The target is a reactive intermediate/imine deaminase from Coxiellaceae bacterium.

Target sequence: MTISSIHTDNAAQPIGPYQQACCFEKILWTSGQIGLHPETGTLTQDPQKQIQQALDNCQAILQAGNSDWQHVIKATLFTTDMTLMPIINDLYTTHLGSHRPARSCVEVSQLPKGACFEIELVAIQNPTN

Starting minibinder sequence: GRPFRAKDKGDSVLISMYHHIEEPLNSAVIAEIRKRVFERLKVIVDSPEVRKLPPSAREAILRVLRGEAKFKKVSLIADQDGNVNVTIRIKKQ

Structure prediction before any mutation:
């Protein structure tokens, strides 16, 4: 039994000593994702665009790891501003549809690069083809 | 890796292939994988698997080999035994 690492150009590139995700026994753990653009590595100042980009980065990582939003079992959300929760919930629900994984959300004093939002996921990988 | 899959997706060609690299993933290793993917496409383009696809799929691969396009982005899964499964998508446009 081995640990696998996930890399995709379709999500933000790591800015430190970590992988975008690791897998073990059909379970996938993403690193925390902030709204860095996959191609430019830049972080917009617009909170709604940051949240959307972070979710899109998660989607790309899930896809690279042979998973999807419907197989997420836990989401952990970090924000520097809890007043953003209505926007966060709206965009988050768009990805999940009716699926409701376990979730934590906390307010923190700082996130990397001055981001307003970070999310990490635990998901189950689809059976191999 | 010698095995590969090629699928026509209408607007793109999806290619999955295997490589062996024992080093942990980092930017240098990923750059080496991109180079190996490009070299492998020179063989894949003339394979029976690609010849069974619509001609537009083979043409998309040829455009990459001729420097007229790039394969968009790689995605890969690498285990601790050095097995790397690489997936690329080549747009036909």
């Amino acid at each position: 039994m081995t640990i696998s690492s996930i890399h995709t150009d379709n999500a933000a590139q790591p800015i430190g000593p970590y992988q975008q995700a690791c897998c073990f026994e059909k379970i996938l753990w993403t690193s925390g994702q902030i709204g860095l653009h996959p191609e430019t590595g830049t972080l917009t100042q617009d909170p709604q665009k940051q949240i959307q980009q972070a979710l899109d980065n998660c989607q790309a990582i899930l896809q690279a790891g042979n998973s999807d939003w419907q197989h997420v079992i836990k989401a952990t959300l970090f924000t520097t501003d809890m007043t953003l929760m209505p926007i966060i919930n709206d965009l988050y629900t768009t990805h999940l549809g009716s699926h409701r994984p376990a979730r934590s959300c906390v307010e923190v004093s700082q996130l990397p690069k001055g981001a307003c939002f970070e999310i990490e996921l635990v998901a189950i990988q689809n059976p191999t083809n | 890796g010698r095995p590969f899959r090629a699928k026509d997706k209408g607007d793109s060609v999806l290619i999955s292939m295997y490589h062996h690299i024992e080093e942990p993933l980092n930017s240098a290793v990923i750059a080496e994988i991109r180079k190996r993917v490009f070299e492998r496409l020179k063989v894949i383009v003339d394979s029976p698997e690609v010849r069974k696809l619509p001609p537009s799929a083979r043409e998309a691969i040829l455009r990459v080999l001729r420097g007229e396009a790039k394969f968009k982005k790689v995605s890969l899964i690498a285990d601790q035994d050095g097995n790397v499964n690489v997936t690329i998508r080549i747009k036909k446009q």

All structures and binding effects described here are computed estimates, and only experiments could confirm them.

## Step 1: Positions 30 and 78

The binder mutations I30->A and A78->V together give a variant predicted to be about as good a binder as the starting sequence, which remains the working design.

I30, in the binder's first helix, rests against target H7, and the shorter alanine gives up that contact. Position 78, in the binder's third strand, keeps its backbone hydrogen bond to target S5. Nearby, binder K72 gains a salt bridge to target E39, the backbone pairing with target D9 shifts from binder V74 to K73, and binder S75 loses its hydrogen bond to target T8. Gains and losses may cancel, but the two mutations cannot be judged separately.

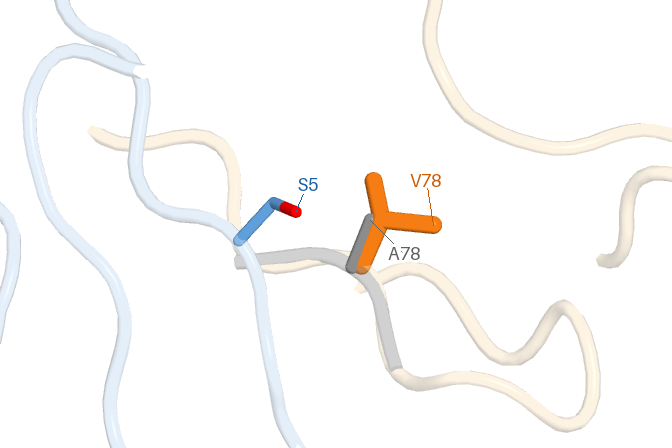
Close-up of A78->V beside target S5, with the old side chain in gray, the new one in orange and target residues in blue. Throughout, dashed lines are the polar contacts of just the one model drawn; the text counts only contacts that most of the models share.

## Step 2: Position 60

For A60->G, the computed result is a loss of binding relative to the working design, so alanine stays.

The position lies in the binder's third helix, and neither residue makes a lasting contact with the target. Glycine generally favors helices less than alanine does, which could matter here, but the contacts do not explain the loss.

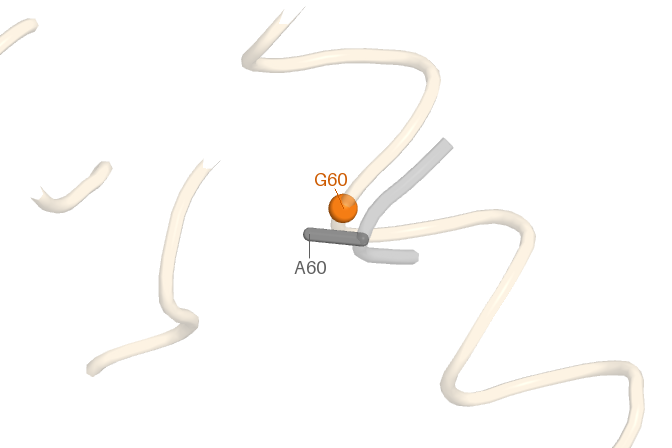
Close-up of A60->G, with no target residue near enough to draw.

## Step 3: Position 76

With L76->G, the modelled complex holds together far less tightly than that of the working design, and the mutation is dropped.

L76, in the binder's third strand, meets target H7 in two ways: the backbones hydrogen-bond, and the leucine side chain lies against the histidine. The glycine variant cannot be placed reliably on the target. Glycine can still make backbone hydrogen bonds, so the likely costs are the missing nonpolar surface and a more flexible strand.

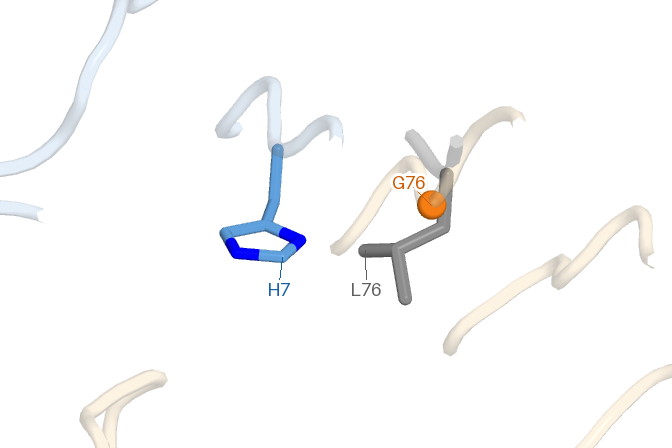
Close-up of L76->G beside target H7.

## Step 4: Position 76 again

The L76->F variant is predicted to associate with the target far less readily than the working design, so leucine is kept.

Again, no dependable bound arrangement emerges to replace leucine's contacts with target H7. Phenylalanine is hydrophobic too, but its ring is larger and rigid. Together with the glycine result, this suggests that the site depends on size and shape as well as nonpolar character.

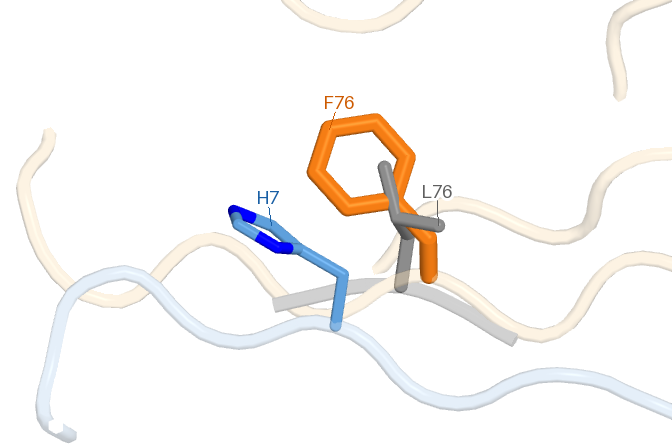
Close-up of L76->F beside target H7.

## Step 5: Positions 18 and 78

Combining Y18->P with A78->Y gives a better predicted binder than the working design, and both mutations are carried forward.

Position 18, in the binder's second strand, has no regular contact with the target before or after. At 78, tyrosine preserves the backbone bond to target S5, lays its side chain against that serine and hydrogen-bonds to target Q19. An aromatic ring tipped with a hydroxyl offers both surface and polar reach that alanine lacks.

Elsewhere, binder L25 settles against target H7, and binder S75 and I77 against target A64, while binder Q80 lets go of target I3. Tyrosine is the more plausible source of the gain, although this step does not isolate it.

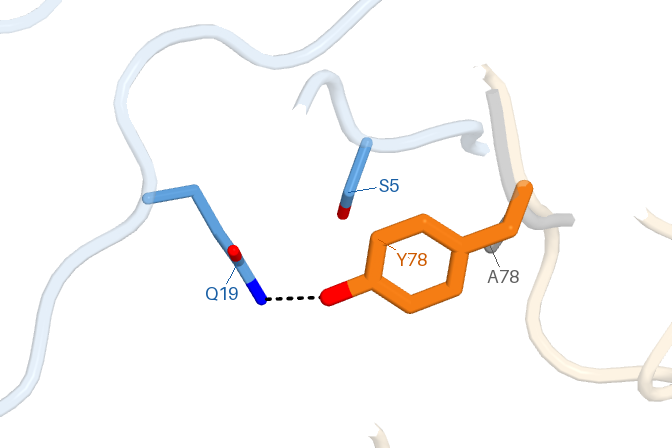
Close-up of A78->Y with target S5 and Q19.

## Step 6: Position 79

For D79->E, the prediction is a large loss of binding relative to the working design, and aspartate is retained.

D79, at the end of the binder's third strand, touches target T2. With glutamate, the binder has no well-defined position on the target. The charge is unchanged and the side chain is just one methylene longer, so local geometry may be responsible, though the contact with T2 hardly explains so large an effect.

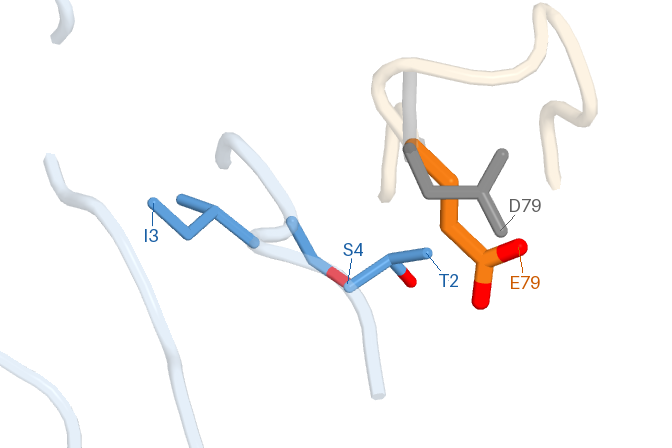
Close-up of D79->E with target T2, I3 and S4.

## Step 7: Positions 77 and 78

When I77->L and Y78->P are made together, the complex is expected to be far weaker than that of the working design. Neither is kept.

Binder I77 nestles against target I6, A64 and G65, while Y78 engages target S5 and Q19. The variant yields no trustworthy bound structure. Proline lacks the amide hydrogen used in strand pairing and restricts the backbone, so it probably disrupts the bond to S5. Leucine also lacks isoleucine's strand-favoring beta branch, and either mutation could contribute.

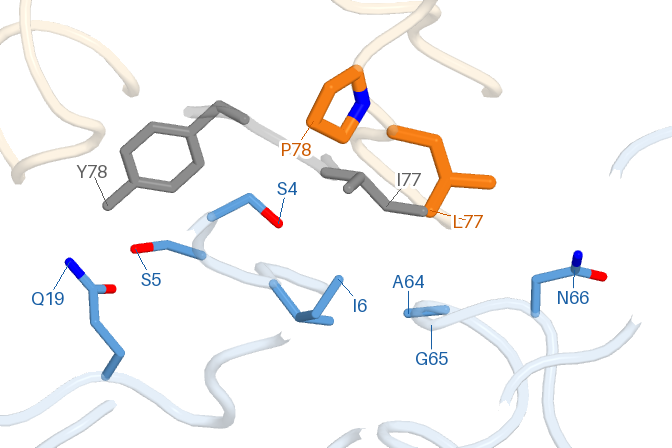
Close-up of I77->L and Y78->P with target residues including S5, I6, Q19, A64 and G65.

## Step 8: Position 73

The K73->I variant is predicted to associate with the target far more readily than the working design, and it takes over that role.

K73, in the binder's third strand, touches target D9 and forms a salt bridge with target E39. Isoleucine instead lies against target H7 and D9, and makes backbone hydrogen bonds involving target T8 and D9. Binder V74 exchanges its bonds to D9 for one to T8. Binder L25 leaves target H7 and gains a backbone hydrogen bond with target Q19.

Target E39 still has a partner, because binder K72 takes up the salt bridge. The likely lesson is that a beta-branched, nonpolar residue steadies the strand pairing and covers H7, while its neighbor supplies the charge.

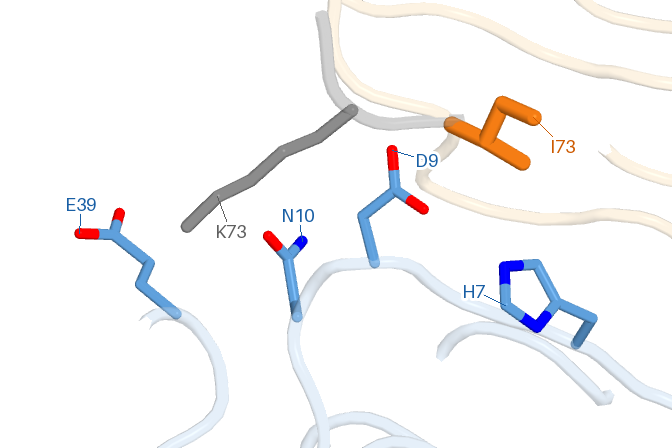
Close-up of K73->I with target H7, D9, N10 and E39.

## Step 9: Positions 27 and 60

The variant carrying S27->P and A60->G is predicted to be about as good a binder as the working design, which stays unchanged.

These positions, in the binder's first and third helices, make no sustained target contact in either form. A60->G alone lowered predicted binding in step 2, so its cost seems to depend on context. Either the proline or the mutations adopted since then could account for the difference.

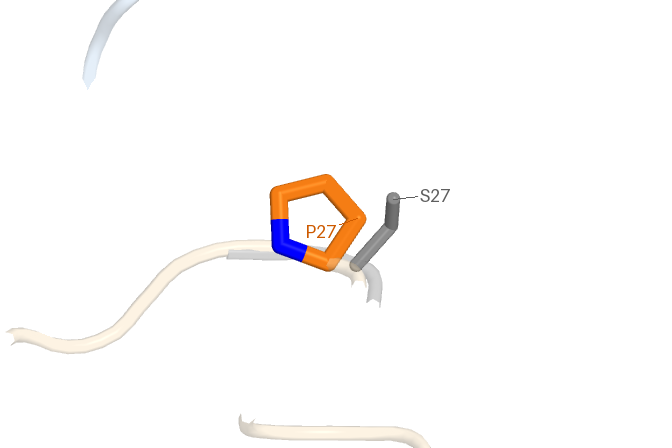
Close-up of S27->P, with no target residue within drawing range.

## Step 10: Positions 18 and 20

For P18->Y with H20->K, the computed result is rough parity in binding with the working design, and the pair is not adopted.

Both sit in the binder's second strand, and neither engages the target before or after. Restoring the original tyrosine at no apparent cost suggests that P18 is dispensable. That fits Y78 driving the gain in step 5, although the accompanying lysine prevents a clean comparison.

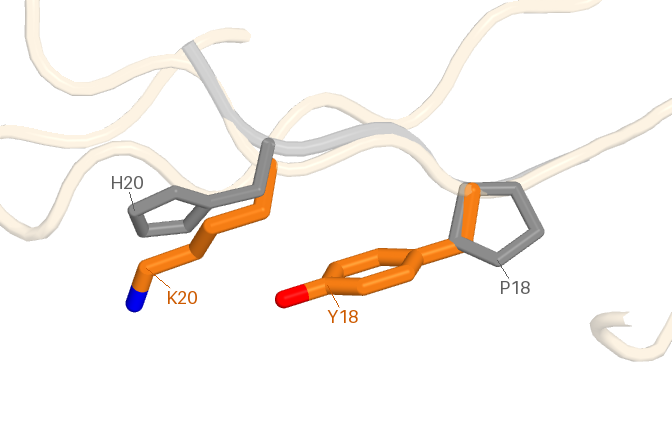
Close-up of P18->Y and H20->K, with no target residue nearby to show.

## Step 11: Position 35

With K35->R, the modelled complex is about as tight as that of the working design, so lysine stays.

This swap in the binder's first helix preserves the positive charge. The neighboring binder R34 forms a salt bridge with target D9, but neither residue at 35 finds a steady partner on the target. Adjacent helix positions point in different directions and can have quite different roles.

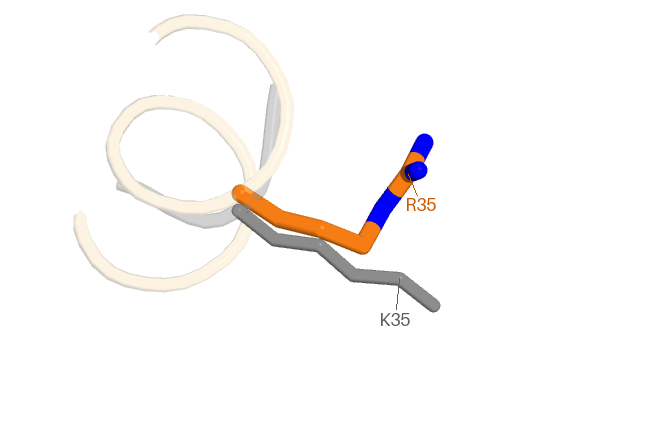
Close-up of K35->R, with no target residue close enough to appear.

## Step 12: Position 92

The K92->A variant is expected to associate with the target about as readily as the working design, and it is set aside.

Position 92 lies in a loop at the binder's C-terminal end, where neither lysine nor alanine holds on to the target. The long side chain and its charge appear to contribute little.

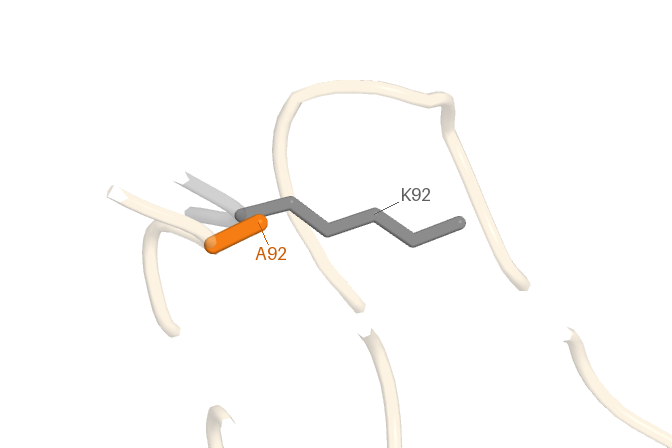
Close-up of K92->A, with no target residue near enough to include.

## Step 13: Positions 76 and 77

Together, L76->M and I77->Q give a worse predicted binder than the working design, and both are discarded.

Methionine keeps the backbone bond and side-chain contact with target H7, and glutamine still touches target I6. Binder D79 even gains a contact with target S4. The loss may therefore reflect the quality of the fit: methionine is more flexible than leucine, and glutamine puts a polar amide beside a hydrophobic residue. Their separate shares are unknown.

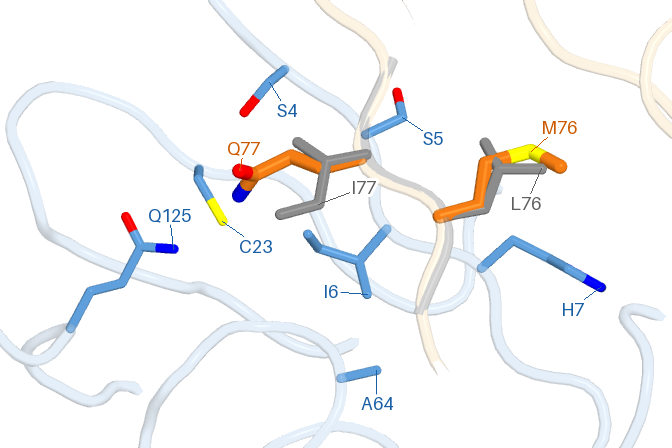
Close-up of L76->M and I77->Q with target residues including S5, I6, H7 and A64.

## Step 14: Position 28

For A28->K, predicted binding is roughly level with the working design, so alanine remains.

Neither residue at this position in the binder's first helix makes a persistent contact with the target. The added positive charge forms no salt bridge across the interface, which probably explains its lack of effect.

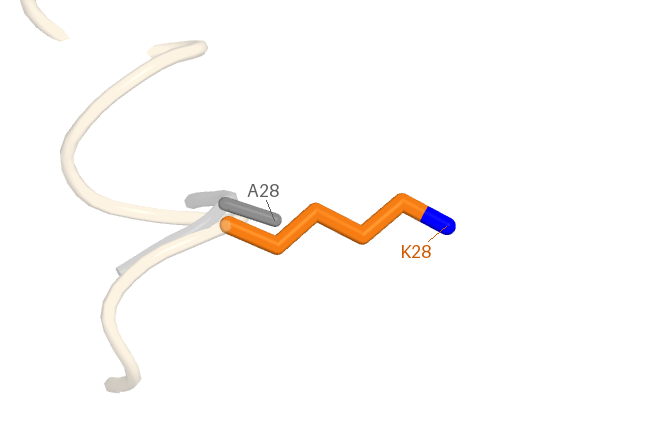
Close-up of A28->K, with no target residue in range.

## Step 15: Position 7

With the binder mutation K7->R, the complex is computed to be about as tight as that of the working design, which is retained.

In the binder's first strand, one basic residue replaces another, and neither has a stable target contact. As at position 35, arginine's extra hydrogen-bonding capacity seems to go unused.

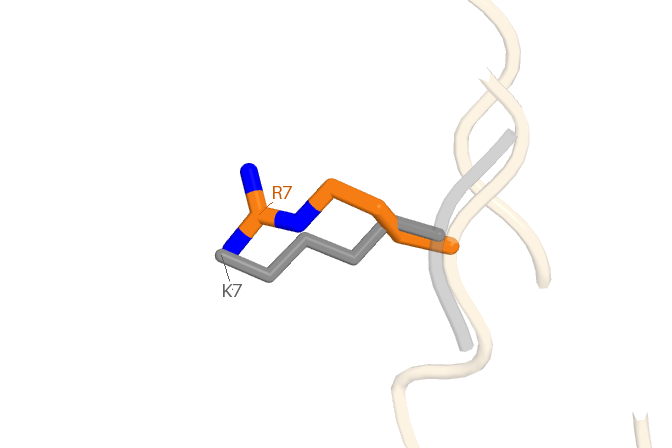
Close-up of K7->R, with no target residue close enough to show.

## Step 16: Position 30

The I30->Y variant is predicted to associate with the target less readily than the working design, so isoleucine is kept.

Tyrosine maintains the contact with target H7 and also reaches target D9, forming a hydrogen bond. Binder Y78 regains its bond to target Q19, and binder D79 touches target S4. However, binder I73 loses its packing against D9, and binder L25 loses its backbone bond with Q19. The bulky ring may compete with I73 for space around D9. A new hydrogen bond need not pay for the contacts it disturbs.

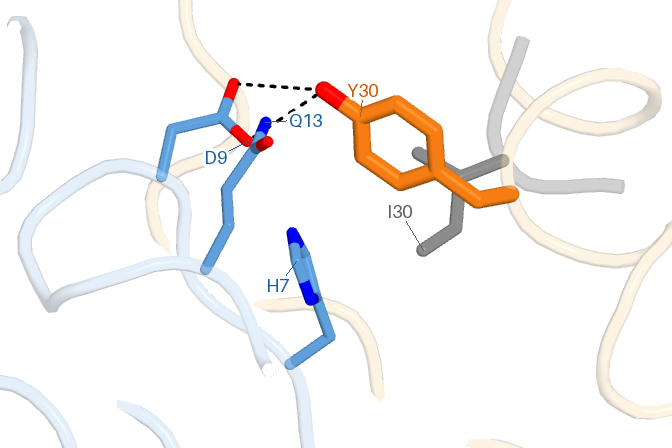
Close-up of I30->Y with target H7, D9 and Q13.

## The resulting design

The best design overall comes from step 8 and carries Y18->P, A78->Y and K73->I. It is predicted to bind far better than the starting sequence, with a confidently modelled interface.

Final sequence: GRPFRAKDKGDSVLISMPHHIEEPLNSAVIAEIRKRVFERLKVIVDSPEVRKLPPSAREAILRVLRGEAKFKIVSLIYDQDGNVNVTIRIKKQ

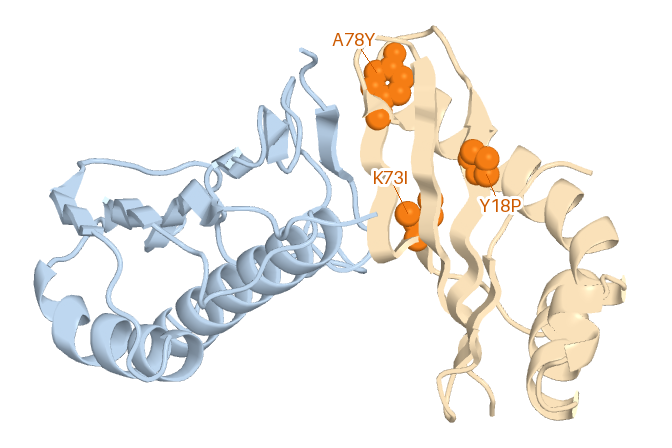
The whole final complex, with the target in pale blue, the binder in pale orange and side chains that differ from the start as orange spheres.

## What this target wants

The predictions favor a binder strand that pairs with the target's N-terminal segment, from I3 to D9. Backbone hydrogen bonds join binder I73 to target D9, L76 to H7, Y78 to S5 and Q80 to I3.

Around target H7, they favor medium-sized aliphatic side chains: isoleucine at binder positions 30 and 73, and leucine at 76. Binder I77 provides a nonpolar partner for target I6, while the small S75 fits against target A64 and bonds to its backbone. Tyrosine is the preferred residue at 78, although its bond to target Q19 comes and goes; in the final model, binder L25 contacts Q19. Positive charge belongs at binder R34 and K72, opposite target D9 and E39.

The predictions argue against glycine or phenylalanine at 76, glutamate at 79 and tyrosine at 30. They also disfavor L76->M with I77->Q, and I77->L with Y78->P, though these were tested only as pairs. Mutations away from the interface mostly change little, so the clearest route to tighter predicted binding is a regular pairing strand with well-fitted side chains around target H7.